# A two-helix minibinder against a HEPN domain-containing protein

The target is a HEPN domain-containing protein from Gammaproteobacteria, possibly just one domain of it. Its binding site is a largely helical surface, with hydrophobic patches bordered by polar and charged residues.

Target sequence: MGVPSQEELTQALSTAAKMREQDKDPDHLAKCLLNQHYQLELMNKVVKAAKVYLRSGHGSREHSQLLKAIEQVEQHEHNSTDDLTKRPL

Starting binder, 68 residues: MSREELLREKIEIQQKLSKEFMELFRAIKNPDPGASEEERRELEERLSEAQKRNQEVFEKAVELFREL

Modelled complex:
Amino acid sequence: MGVPSQEELTQALSTAAKMREQDKDPDHLAKCLLNQHYQLELMNKVVKAAKVYLRSGHGSREHSQLLKAIEQVEQHEHNSTDDLTKRPL
Amino acid sequence: MSREELLREKIEIQQKLSKEFMELFRAIKNPDPGASEEERRELEERLSEAQKRNQEVFEKAVELFREL
């Protein structure tokens, strides 16, 4: 049972979005899942850019791409930390 | 432990993993100018391990959420 299929993942994310749209998420679990999914996708992009940078032997172009990916994660963490601070779990 | 409490635990674990990721990203973006190919390979392996853990924790959170 451990690994959800892509279809199961898509359905879970759709359910979470509907719960938020309908204001049926009083414990903020759907919000947390959606935020975690987005963070995971951003982290995966940083990993990809970091591997490219490392394999390039620290190429200048690849460095710039890595920094851009990291900035996206930092902005998301800042917004998510602010949300958790205002509404602790 | 309820499914809601287990889901919150997975979210908290993922937040801790994010902090570990950011430390690794900082080390990679500010490399030692004399870094060897072996040091770069080691960092690549650490990236893969962190990615696997992050993915596994998220997959467990999805499973728990679907059972709510």
């Amino acid at each position: 049972m451990g690994v959800p299929s892509q279809e199961e993942l898509t359905q879970a994310l759709s359910t979470a979005a509907k719960m938020r749209e309908q204001d049926k998420d009083p414990d903020h679990l759907a919000k947390c899942l959606l935020n975690q999914h987005y963070q995971l996708e951003l982290m995966n992009k940083v990993v990809k850019a970091a591997k490219v940078y490392l394999r390039s032997g620290h190429g200048s172009r690849e460095h710039s791409q890595l920094l851009k990916a990291i900035e996206q994660v930092e902005q998301h963490e800042h917004n998510s930390t602010d949300d958790l601070t205002k509404r602790p779990l | 432990m309820s499914r809601e409490e287990l889901l919150r635990e997975k979210i908290e674990i993922q937040q801790k993993l994010s902090k570990e990721f950011m430390e690794l990203f900082r080390a990679i973006k500010n490399p030692d100018p004399g870094a060897s190919e072996e040091e770069r390979r080691e960092l690549e392996e650490r990236l893969s391990e962190a990615q696997k853990r992050n993915q596994e924790v998220f997959e467990k959170a999805v499973e728990l959420f679907r059972e709510l």

Binder helix 1 runs from target L29 past Q36 and M43 to I70, while helix 2 returns from target L54 toward the target's N-terminus. All structures and binding outcomes here are computed, not measured. Each candidate changes the working design, meaning the best binder so far.

1. F25->D replaces a ring lying against target M43, V46, V47 and I70. R40->H replaces an arginine that touches target H58 and hydrogen-bonds to the L54 backbone. Predicted binding is essentially unchanged, and neither change is kept. Aspartate retains only I70, and histidine loses the hydrogen bond. Binder F21 now reaches V46, which may partly compensate.

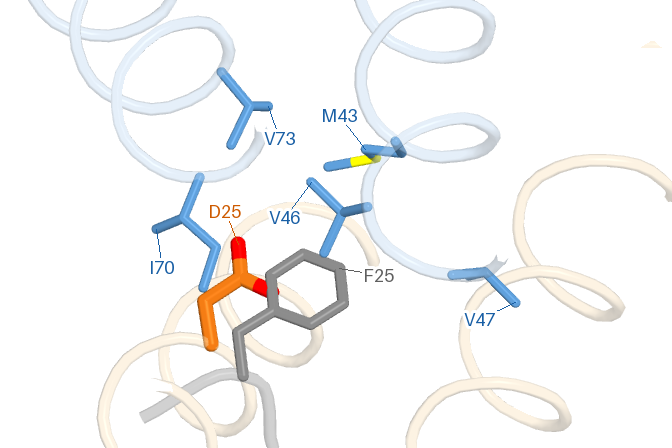
F25->D near target M43, V46, V47 and I70, with the old side chain gray, the new one orange and target residues blue. Dashes in these pictures mark polar contacts in a single prediction; the text counts only contacts that most of the models share.

2. Q14->L replaces a hydrogen-bond partner of target Q36, and F65->Q replaces a ring nestled among target A12, T15, A16, M19, A30 and L33. The modelled interface deteriorates, so both are dropped. Leucine touches Q36 without bonding, and glutamine keeps only A12, A16 and L33. An amide probably suits this nonpolar pocket poorly, though either change could be responsible.

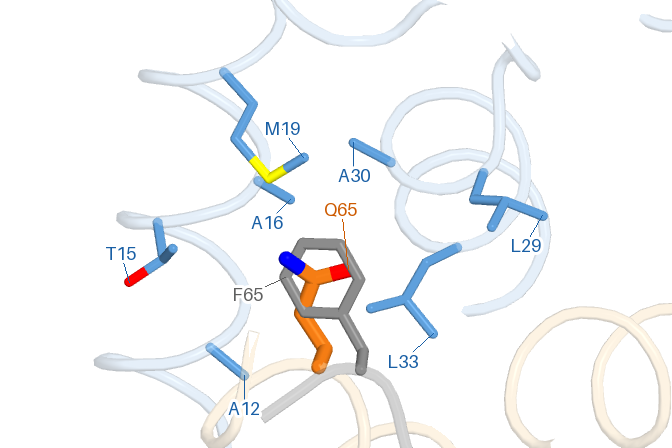
F65->Q among target A12, A16, M19 and L33.

3. K29->R alters a residue that rests on target L67 and I70 and bonds through its backbone to H63. F58->I replaces a ring contacting target L9, L33, Q36, H37 and L40. This candidate is a much poorer predicted binder and is discarded. Arginine preserves its contacts and adds a salt bridge to target E74. Isoleucine reaches only Q36 and L40, making lost packing the likelier cause.

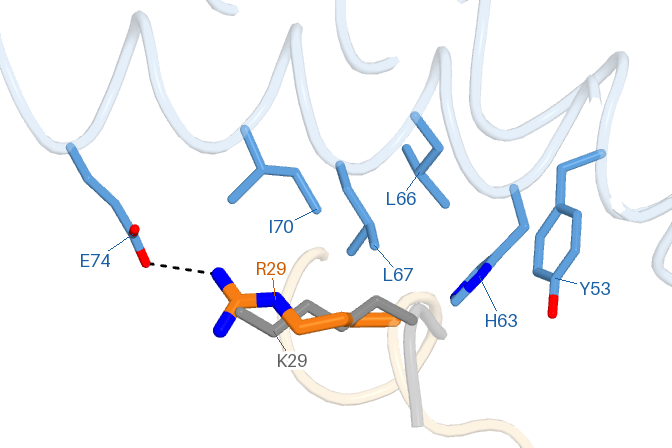
K29->R beside target H63, L67, I70 and E74.

4. I28->V shortens a side chain touching target A50, Y53 and L54, while E44->D shortens one that touches target K51 and pairs with R55. Predicted affinity stays about level, and the working design stands. Valine loses Y53, which binder P31 picks up, and aspartate forms salt bridges with both K51 and R55. These conservative changes seem to preserve the local chemistry.

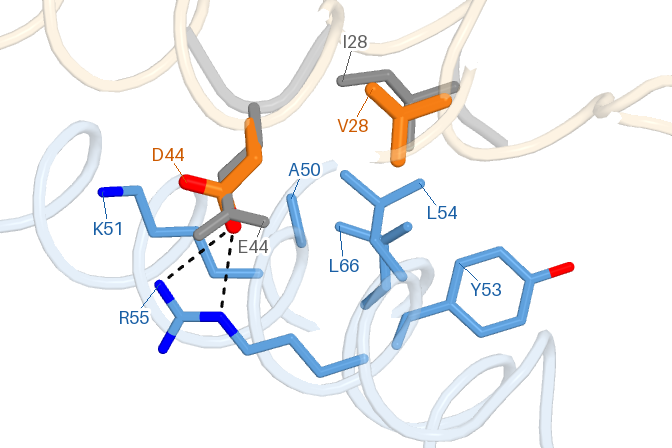
I28->V and E44->D near target A50, K51, Y53, L54 and R55.

5. Q14->H, E59->I and A61->W replace residues that respectively bond to target Q36, touch P4 and graze L33. The modelled interaction gets weaker, and none is kept. Histidine bonds to target Q39 instead, isoleucine stays on P4, and tryptophan meets target C32 and bonds to Q36. The bulky ring may displace helix 1, which loses contacts with target L29 and C32.

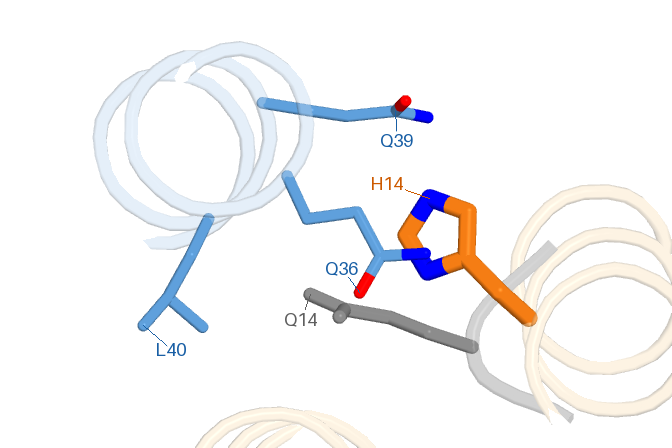
Q14->H beside target Q36, Q39 and L40.

6. I11->S shrinks a residue touching target C32 and Q36, and V62->F enlarges one touching target P4 and L9. Predicted binding is about the same, so the working design stays. Serine makes no lasting contact, whereas phenylalanine meets target P4, E8, A12 and L33. A loss and a gain may cancel, or both may matter little.

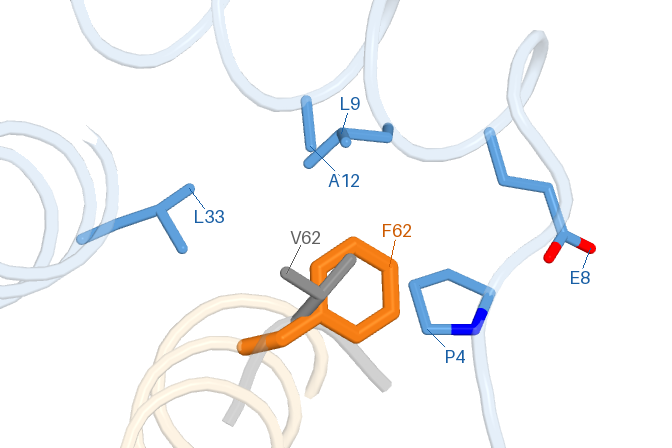
V62->F among target P4, E8, L9, A12 and L33.

7. E4->K reverses a negative charge that sits against target L29 and near the acidic D27. S18->A removes a hydroxyl bonded to target Q39 and E77. Predicted affinity is higher, and this becomes the working design. Lysine keeps L29 and forms a salt bridge with D27, while alanine only brushes target Q39 and M43. Turning repulsion into attraction is a plausible reason, although alanine may contribute.

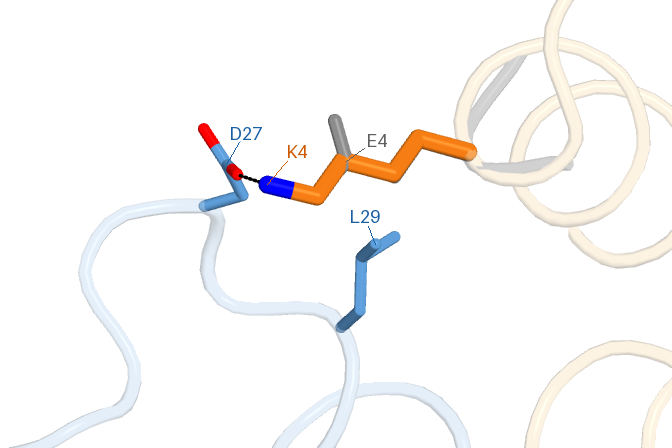
E4->K beside target D27 and L29.

8. M22->I alters a contact with target M43, V73 and E74, and F58->I again removes the ring between target L9, L33, Q36, H37 and L40. Predicted binding is reduced, and both are dropped. Binder I22 touches target V73 and E77, while I58 keeps only Q36 and L40. Two setbacks sharing F58->I suggest that the ring matters, though neither isolates it.

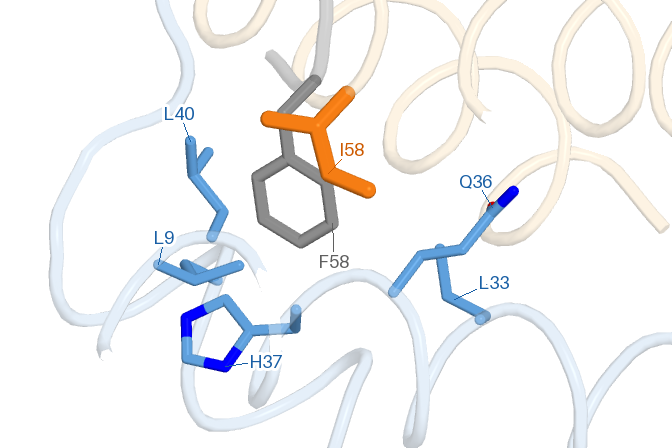
F58->I among target L9, L33, Q36, H37 and L40.

9. K4->E removes the lysine paired with target D27, and E63->R replaces a glutamate skimming target G2, V3 and P4. The modelled interface deteriorates, so the working design stands. Binder E4 has no stable contact, and arginine merely grazes target M1 and G2. The lost salt bridge is the simplest explanation, consistent with candidate 7.

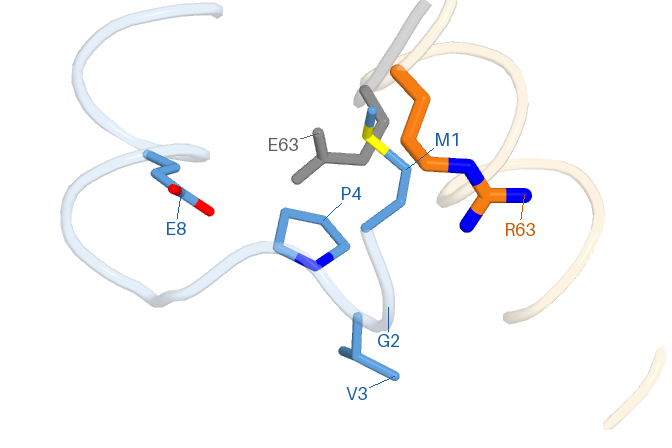
E63->R near target M1, G2, V3 and P4.

10. Q14->M, F21->L and E63->M replace residues that respectively touch target Q36, lean on M43 and V47, and skim the target's N-terminus. The result is a better predicted binder, and all three are carried forward. Binder M14 stays on Q36, L21 keeps only M43, and M63 settles against target P4. Nonpolar contact with that proline may help, but the credit cannot be divided.

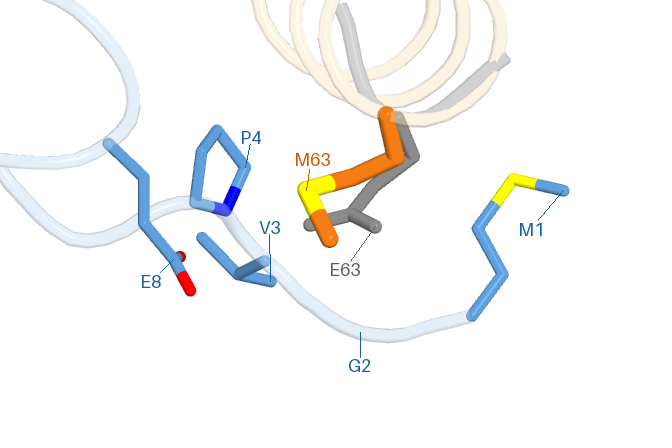
E63->M near target M1, G2, V3 and P4.

11. L64->I alters a residue with no lasting target contact, and R66->K replaces an arginine that touches target A12 and pairs with E8. The modelled interaction holds roughly steady, and neither is adopted. Isoleucine remains off the interface, while lysine loses A12 but keeps the salt bridge. Either positive side chain appears adequate.

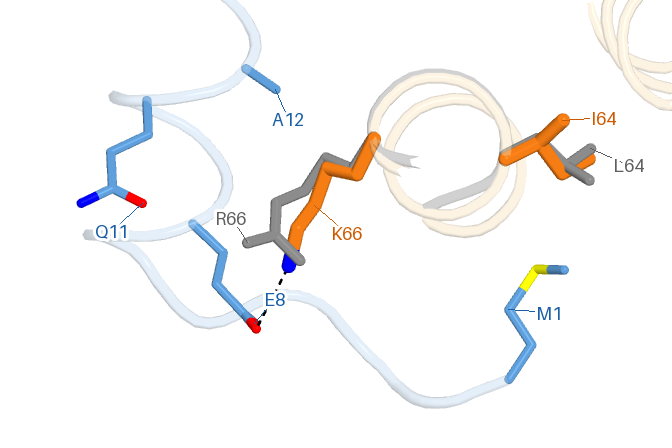
R66->K and L64->I, shown with target E8, Q11 and A12.

12. M14->N replaces a methionine resting on target Q36, and V62->Y replaces a valine against target P4 and L9. Predicted affinity is lower, so both are discarded. Asparagine hydrogen-bonds to Q36, and tyrosine touches target L9 and A12. Binder F65 and R66 lose some packing, perhaps through crowding, though candidate 6 tolerates phenylalanine at 62, so ring size alone is an incomplete explanation.

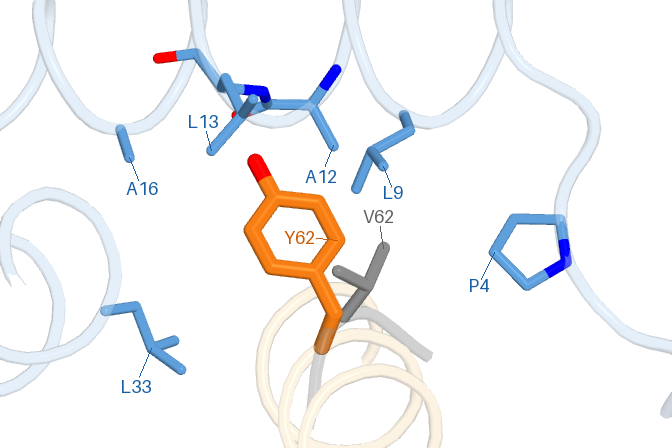
V62->Y among target P4, L9 and A12.

13. I11->V trims a residue touching target C32 and Q36, while E44->K reverses a charge that lies by target K51 and pairs with R55. Predicted binding is effectively unchanged, and the working design stays. Valine keeps Q36, and lysine only brushes target K51 and L54. The R55 salt bridge therefore seems dispensable.

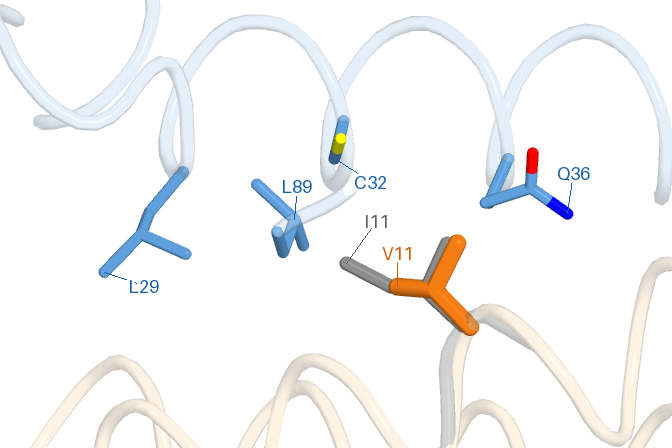
I11->V near target L29, C32 and Q36.

14. L7->V, L21->M and I28->V alter residues lying respectively on target L29, on M43, and on A50, Y53 and L54. The candidate is a comparable predicted binder and is not adopted. Each new side chain keeps the same partners, suggesting that these positions accept modest hydrophobic variation.

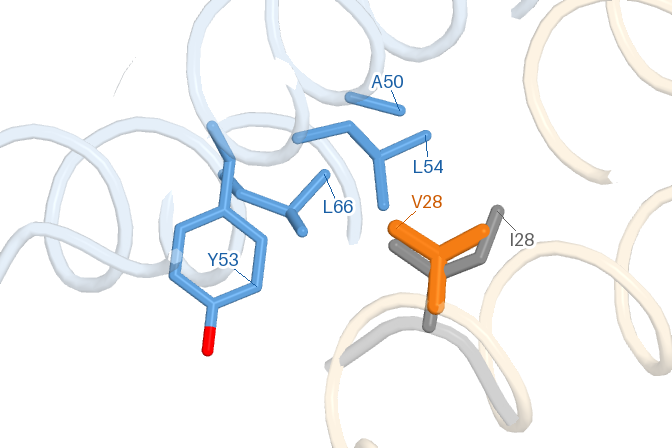
I28->V beside target A50, Y53 and L54.

15. Q55->F replaces a residue grazing target L40 and N44, K60->V one with no steady partner, and M63->D the methionine on target P4. The modelled interaction gets weaker, and all are dropped. Phenylalanine engages L40 and N44, valine stays off the interface, and aspartate leaves P4. That lost contact may be responsible, as may the loss of binder Q51's hydrogen bond to target N44.

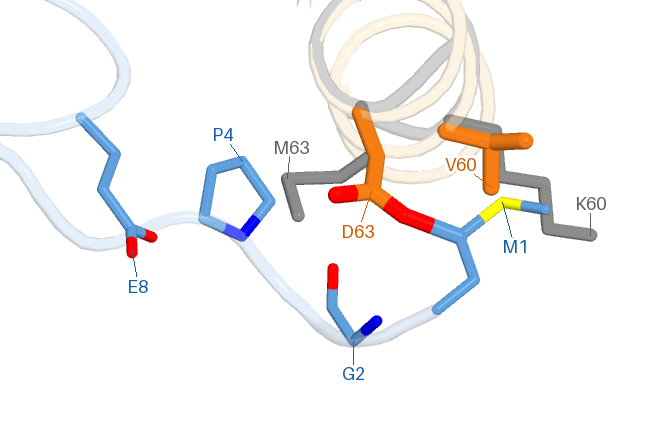
M63->D and K60->V, shown with target M1, G2, P4 and E8.

16. L21->V shortens the leucine on target M43, E44->Q neutralizes the partner of target R55, and E59->V replaces a glutamate touching target V3 and P4. Predicted binding is reduced, and none is kept. Binder V21 retains M43, Q44 touches target K51 and L54 without a salt bridge, and V59 keeps only P4. Candidate 13 makes position 44 an unlikely cause, but the contacts do not decide between the others.

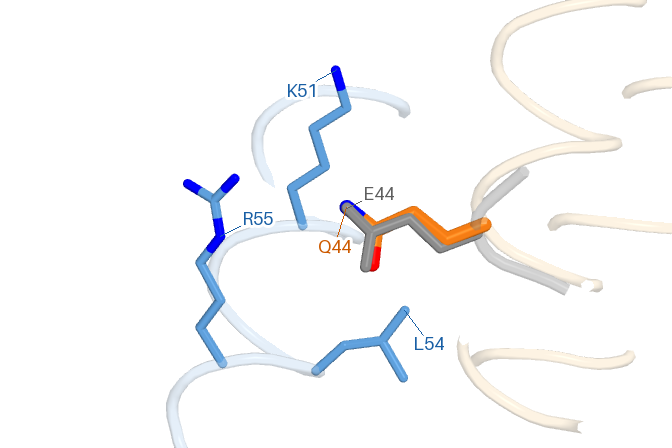
E44->Q beside target K51, L54 and R55.

The best design overall is candidate 10, a far better predicted binder than the start, with a confidently modelled interface. It carries E4->K, Q14->M, S18->A, F21->L and E63->M.

Final sequence: MSRKELLREKIEIMQKLAKELMELFRAIKNPDPGASEEERRELEERLSEAQKRNQEVFEKAVMLFREL

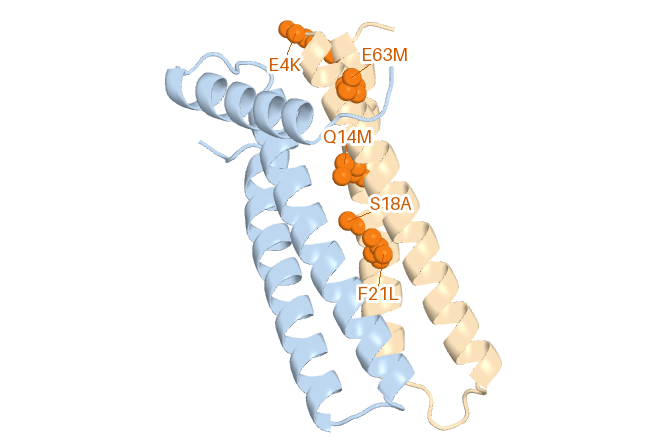
The final complex, with the target pale blue, the binder pale orange and side chains that differ from the start as orange spheres.

Against this target, the predictions favor aromatic anchors at binder positions 58 and 65, filling the pockets around target L33. They also favor positive side chains at binder 4 and 66, facing target D27 and E8. Methionines at 14 and 63 with leucine at 21 are favored as a set, and alanine at 18 alongside lysine at 4. Since every candidate combines changes, these individual roles remain inferences.

Binder positions 7, 11 and 28 appear to accept smaller hydrophobic residues, and 25, 40 and 44 are more tolerant than their contacts suggest. The predictions argue against shrinking the anchors or making them polar, placing an acid opposite target D27, or putting a charge at binder 63. More tentatively, they disfavor branched hydrophobic residues at 59 and tyrosine at 62.